# A nanobody on the tryptophan face of YffB

A tryptophan sits on one helix of Protein YffB from Alphaproteobacteria, its broad aromatic ring set among charged, polar and oily neighbours. This patch is the site for a nanobody binder, explored here through variants that are each built on and compared with the best design so far, the incumbent. Every structure and every effect on binding described here is computed, not measured.

The target sequence is: MVTLYGIKNCDTMKKAWSWLDAHEISYTFHDYRVSGIDKPKLEAWCRELGWEKVLNKGSTTFRELPEADRQGLDEKKAIALMLAQPTMIKRPVLDLGDRRILAFKPDVYAAAFSRAR

The starting nanobody is: EVQLVESGGGLVQAGGSLRLFCAASGFTDDFGSMAWLRQAPGKRREWVATINYFGIPFYADSVKDRFTISRDNAKNTVSLQMNSLKPEDTAIYFCARKEEGGHPRLPESYDYWGQGTQVTVSS

This is the structural model for those sequences.
């Protein structure tokens, strides 16, 4: 089962969503702002990918945090920040069941589904 | 309760145009794909066009360049502009919605359906 995680009204989400539709991939969408994210799932993502890649330091939400909250980052603190404000989680995250793909690149998605060859 | 209500069907001469409308209500979010499918007498339900949340359209080859699907997310409406109509386009036209991504050509992939509106194209 394929799940696309992210938020609505984001250009990268539009590209990923439309790519999946155009290539006839069955998937579900999980909106961070509607459903949040459960802690065990976020912990598993951080173990698989590294918390540094999962946390979106480029997000407005992260950059607007107090300086003290942005310093001394480790996995525990990053998870706590992302659970409190899921808009700091990288988007999109494509969950293939056995692994996750961060961000959207058409060639990476194509290789994952073996359809673009 | 989710409802899809079609309108705009009718009788039109070959070569003519018709615009169908679908009003959607009762959705808790509006990010599903919307579609038009049709069923001619004695035939299986056939996919016509799909438009995703972001406004990207997909068309069956038989209607490409003649039909245009569009959506207005603020009003929760979808329309189908049908130009250069042919007798083969005669069918009941259904508005449909799928909550999740999936293969647009399969009627089984759609979760919600309207009751249909008749389009009849005379020769």

Residues are numbered sequentially along each chain, not by an antibody scheme.

## Across the three binding loops

What happens when the binder's Ser33 goes to Phe in CDR1, together with Phe54 to Trp in CDR2? The pair is predicted to be damaging, and the starting design remains the incumbent. Both mutations add aromatic bulk, but neither design can be placed reliably on the target, so no contacts explain the result.

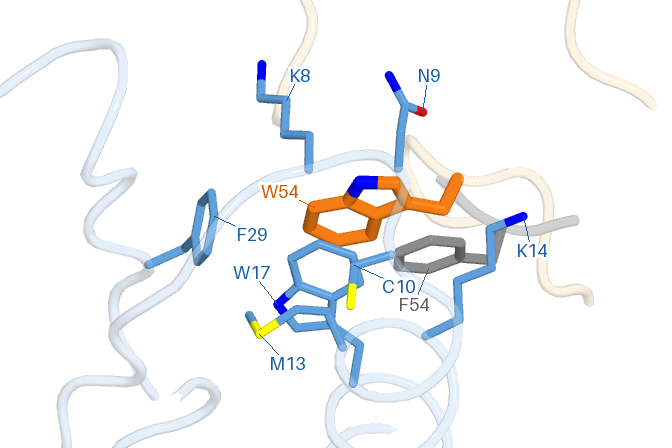
Phe54 to Trp, with the old side chain in gray, the new one in orange and target residues, including Met13, Lys14 and Trp17, in blue. Each close-up shows one of several predicted models, with close polar atoms joined by dashes; the description keeps to bonds found in a majority of the models.

How about Asn52 to Asp in CDR2, with Gly102 to Tyr in CDR3? This variant is also predicted to be damaging and is set aside. It adds a negative charge to one loop and replaces a flexible glycine in another. Its position on the target stays uncertain, and the two effects cannot be separated.

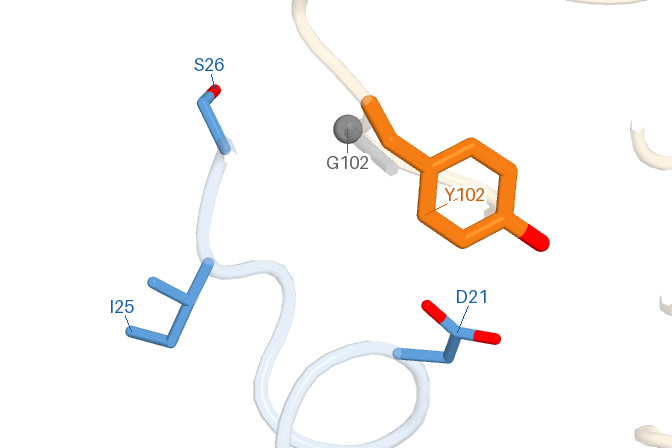
Gly102 to Tyr, shown with the target's Asp21, Ile25 and Ser26.

What does Phe31 to Thr do in CDR1? It is predicted to be highly advantageous, and this variant becomes the incumbent. The nanobody now takes up a well-defined position, with Thr31 resting against the target's Lys8, Trp17 and Phe29. A compact, branched side chain may fit beside those two rings more easily than phenylalanine does, though there is no dependable earlier structure for comparison.

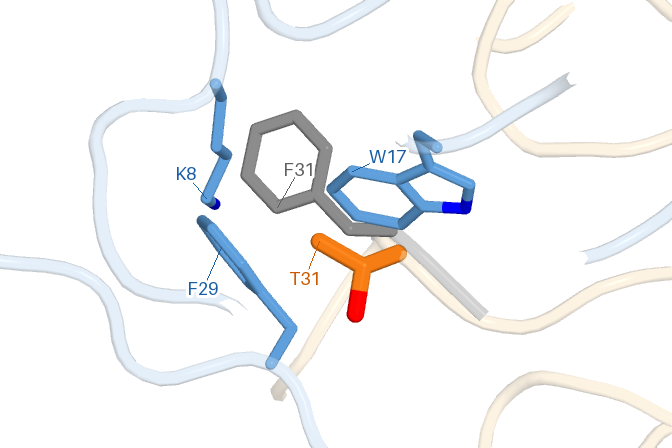
Phe31 to Thr beside the target's Lys8, Trp17 and Phe29.

With Thr31 in place, how does Pro104 to Ile fare in CDR3? The mutation is predicted to be advantageous and is carried forward. Proline lies against the target's Asp21 and Glu24, whereas isoleucine only grazes Asp21. Nearby, however, the binder's Gly102 gains a backbone-to-backbone hydrogen bond with the target's Ile25. Removing proline's rigid ring plausibly lets the loop line up better along the target's main chain.

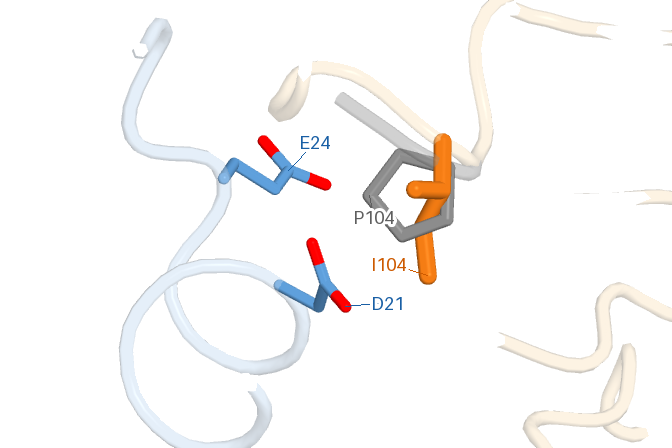
Pro104 to Ile near the target's Asp21 and Glu24.

## CDR2 and the target's helix

What follows from changing the binder's Tyr53 to Asp? The effect is predicted to be severely damaging, so tyrosine stays. Tyr53 leans on the target's Lys8 and Trp17, and with aspartate the model no longer settles on a binding arrangement. An acid might look like a natural partner for lysine, but a broad ring probably does more here by covering the tryptophan and the lysine's hydrocarbon stem.

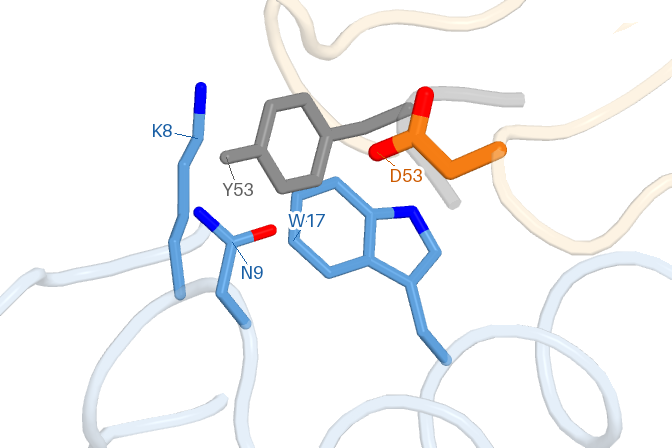
Tyr53 to Asp with the target's Lys8, Asn9 and Trp17.

One position along, what comes of Phe54 to His? This is predicted to be strongly damaging, and the incumbent holds. Phenylalanine nestles against the target's Met13, Lys14 and Trp17. Histidine keeps Lys14 and Trp17 but loses Met13, and it forms a hydrogen bond to the backbone of Lys8, while the binder's Tyr53 gains one to the target's Asn9. These new polar links apparently cannot make up for poorer hydrophobic packing.

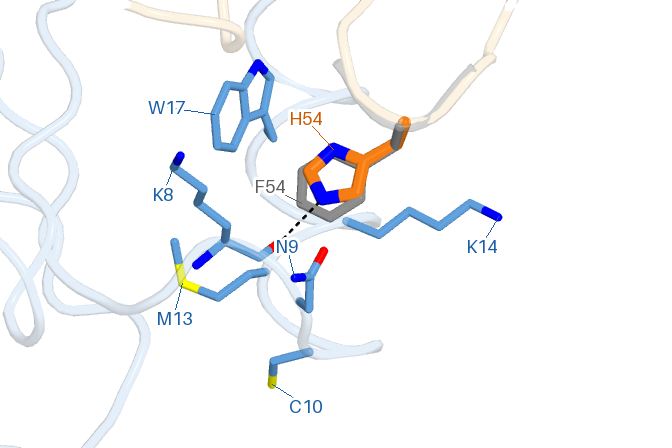
Phe54 to His among target residues including Lys8, Asn9, Met13, Lys14 and Trp17.

And Phe54 to Leu, which keeps the side chain oily? It too is predicted to be severely damaging and is dropped. The contacts with the target's Met13, Lys14 and Trp17 give way to a complex too uncertain to read. Hydrophobicity alone seems insufficient, perhaps because branched leucine lacks the reach and flat face of a phenyl ring.

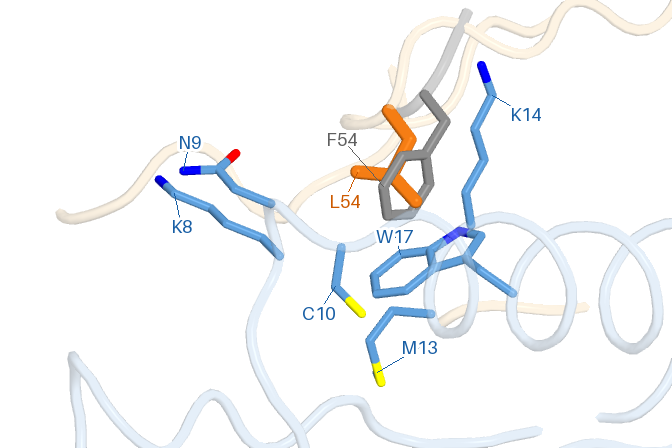
Phe54 to Leu, with the target's Met13, Lys14, Trp17 and their neighbours.

How does the interface respond to Asn52 to Arg in the binder? The change is predicted to be highly damaging, and asparagine is retained. Asn52 hydrogen-bonds to the target's Ser18 and Asp21, a helical turn apart, while the arginine variant has no reliable placement. Arginine could in principle pair with Asp21, but it is probably too long for a space that a short amide bridges neatly.

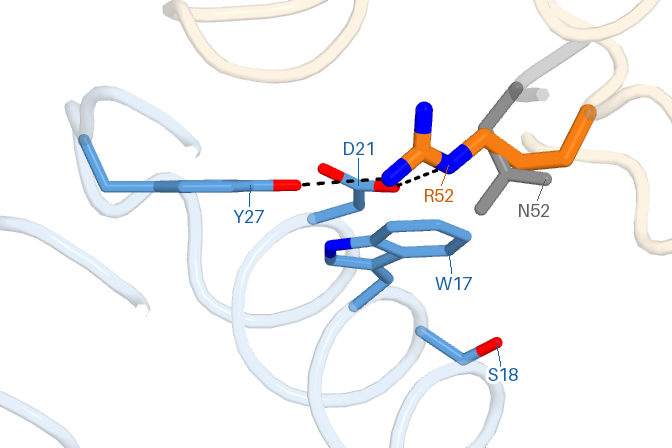
Asn52 to Arg near the target's Trp17, Ser18, Asp21 and Tyr27.

What about the binder's Tyr53 to Gln, a polar but uncharged replacement? Glutamine is predicted to be severely damaging, leaving the incumbent unchanged. Without the ring against the target's Lys8 and Trp17, the nanobody's position again becomes unclear. Since a neutral residue suffers as aspartate does, the missing aromatic surface is a likelier cause than charge alone.

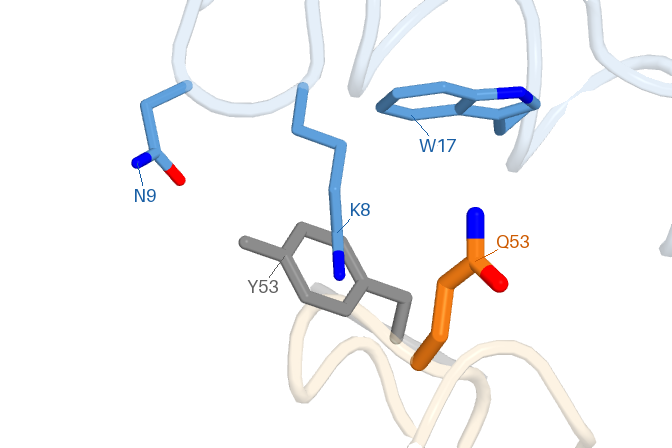
Tyr53 to Gln alongside the target's Lys8, Asn9 and Trp17.

## CDR1 and the target's Lys8

What is the effect of Thr31 to Trp in the binder? It is predicted to be damaging, so threonine stays. Tryptophan still meets the target's Trp17 and Phe29 but gives up threonine's contact with Lys8. Both aromatic residues tried here trail threonine, which suggests that a compact shape suits this spot. Bulk is not strictly excluded, however, because this variant still sits on the target in a defined way.

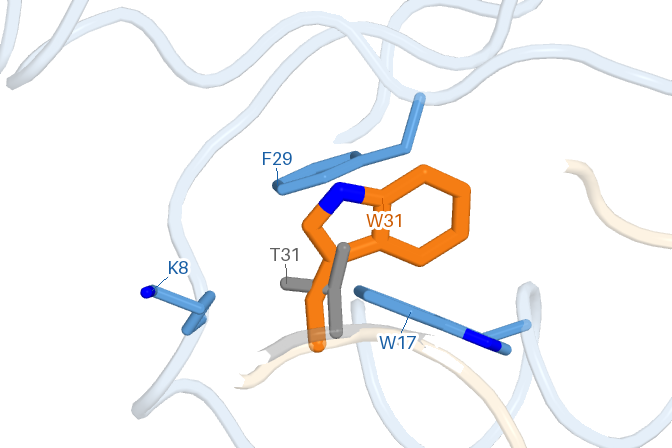
Thr31 to Trp with the target's Lys8, Trp17 and Phe29.

What if the charge next door is reversed, with Asp30 to Arg? The reversal is predicted to be damaging and is not kept. Asp30 forms a salt bridge with the target's Lys8, whereas arginine finds no lasting partner, and the binder's Thr31 also loses touch with the target's Phe29. Putting a positive charge beside the lysine probably turns attraction into repulsion and unsettles this part of the loop.

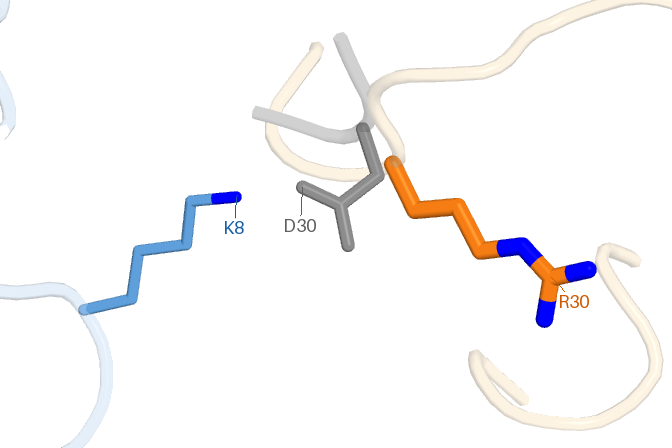
Asp30 to Arg beside the target's Lys8.

## CDR3 and CDR2, from the target's Glu24 to the helix

How does the binder fare with Arg105 to Gly? Removing this side chain is predicted to be damaging, and arginine remains. Arg105 both lies along the target's Glu24 and forms a salt bridge with it, while glycine makes only glancing contact. The lost charge pairing and surface contact are the likely costs, and a floppier loop may add to them.

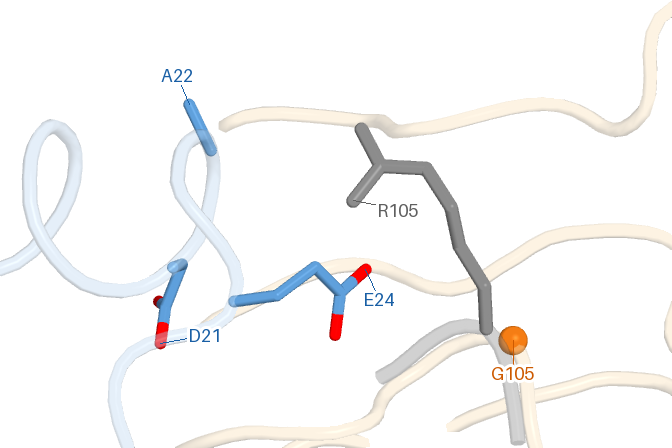
Arg105 to Gly near the target's Asp21, Ala22 and Glu24.

What happens when Ile56 to Thr in CDR2 is combined with Gly102 to Trp in CDR3? Together they are predicted to be strongly damaging, and the variant is discarded. Ile56 touches the target's Lys14 and Ser18; threonine lets go of Lys14 but stays against Ser18 and hydrogen-bonds to it. Trp102 rests on the target's Ser26, but glycine's backbone bond to Ile25 is gone. That lost bond is a plausible cause, although this variant cannot separate the mutations.

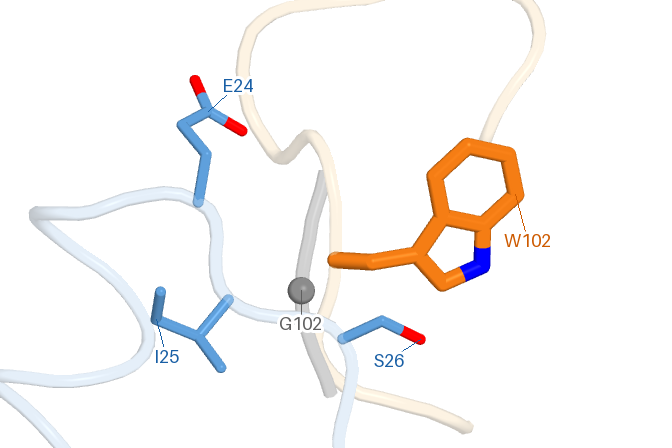
Gly102 to Trp with the target's Glu24, Ile25 and Ser26.

What does Phe54 to Gln do in CDR2? It is predicted to be severely damaging, so phenylalanine stays. With the ring gone from the target's Met13, Lys14 and Trp17, the nanobody can no longer be located with any certainty. A flexible, polar amide is probably a poor match for this largely nonpolar surface.

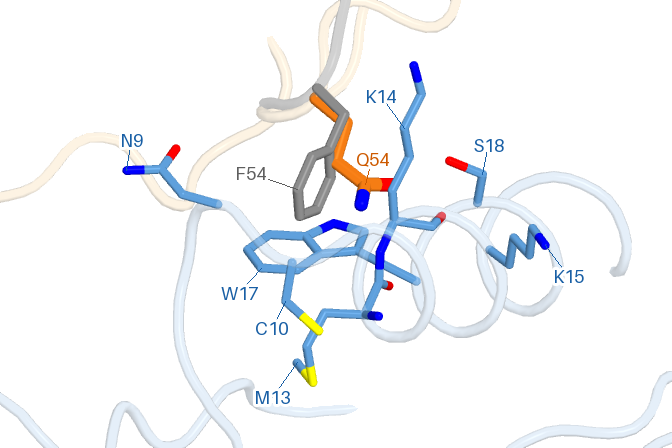
Phe54 to Gln, overlaid on the incumbent's pose, with target residues including Met13, Lys14 and Trp17.

And when Ile56 to Thr is paired with His103 to Ser? This combination is predicted to be advantageous, and both mutations enter the incumbent. Thr56 again trades contact with the target's Lys14 for a hydrogen bond to Ser18. In CDR3, histidine's hydrogen bond to the target's Ser26 is replaced by one from serine to Glu24. The binder's Ile104 now presses against that glutamate too, and Arg105 adds a backbone hydrogen bond to it.

The loop appears to close more snugly around Glu24, but neither mutation is tested alone, so the credit belongs to the pair. Because Thr56 can be part of an improvement, suspicion in its earlier pairing falls more on Trp102.

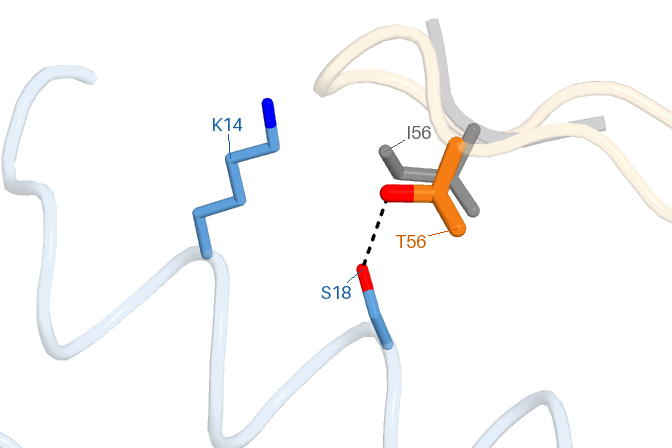
Ile56 to Thr beside the target's Lys14 and Ser18.

What comes of the binder's Phe54 to Met together with Arg105 to Lys? The pair is predicted to be damaging, and neither mutation is kept. Methionine reaches the same target residues as the incumbent's phenylalanine: Lys8, Met13, Lys14 and Trp17. Lys105 stays against the target's Glu24 and keeps the backbone hydrogen bond, but the salt bridge disappears, as does the bond from the binder's Ser103. The thinner network around Glu24 may explain the result, though losing the aromatic ring could also contribute.

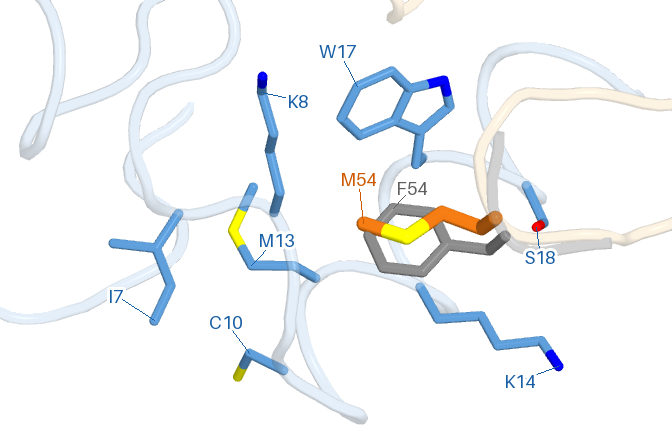
Phe54 to Met among target residues including Lys8, Met13, Lys14 and Trp17.

## The whole interface

The best design overall carries Phe31 to Thr, Ile56 to Thr, His103 to Ser and Pro104 to Ile. Together these are predicted to be highly advantageous relative to the start, and the interface is modelled with confidence.

Its sequence is: EVQLVESGGGLVQAGGSLRLFCAASGFTDDTGSMAWLRQAPGKRREWVATINYFGTPFYADSVKDRFTISRDNAKNTVSLQMNSLKPEDTAIYFCARKEEGGSIRLPESYDYWGQGTQVTVSS

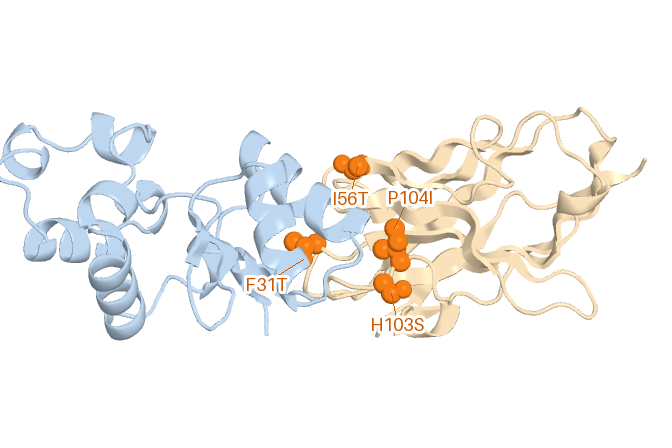
The final complex, with the target in pale blue, the binder in pale orange and the side chains that differ from the start as orange spheres.

Around the target's Trp17, the predictions favor two aromatic rings from the binder, Tyr53 and Phe54, with a compact Thr31 alongside and an acidic Asp30 facing the target's Lys8. Further along the helix they favor short polar side chains: the binder's Asn52 bridges the target's Ser18 and Asp21, and the binder's Thr56 also bonds to that serine. The binder's Phe58 covers the target's Asp21 and Ala22, though no variant tests its importance.

In CDR3, the favored arrangement has Gly101 and Gly102 pairing backbone to backbone with the target's Tyr27 and Ile25, while the binder's Ser103, Ile104 and Arg105 gather around the target's Glu24, with arginine supplying the salt bridge. The predictions argue against polar or aliphatic substitutes for the rings at binder positions 53 and 54, large side chains at 31, 52 and probably 102, a positive charge at 30, and giving up the arginine at 105.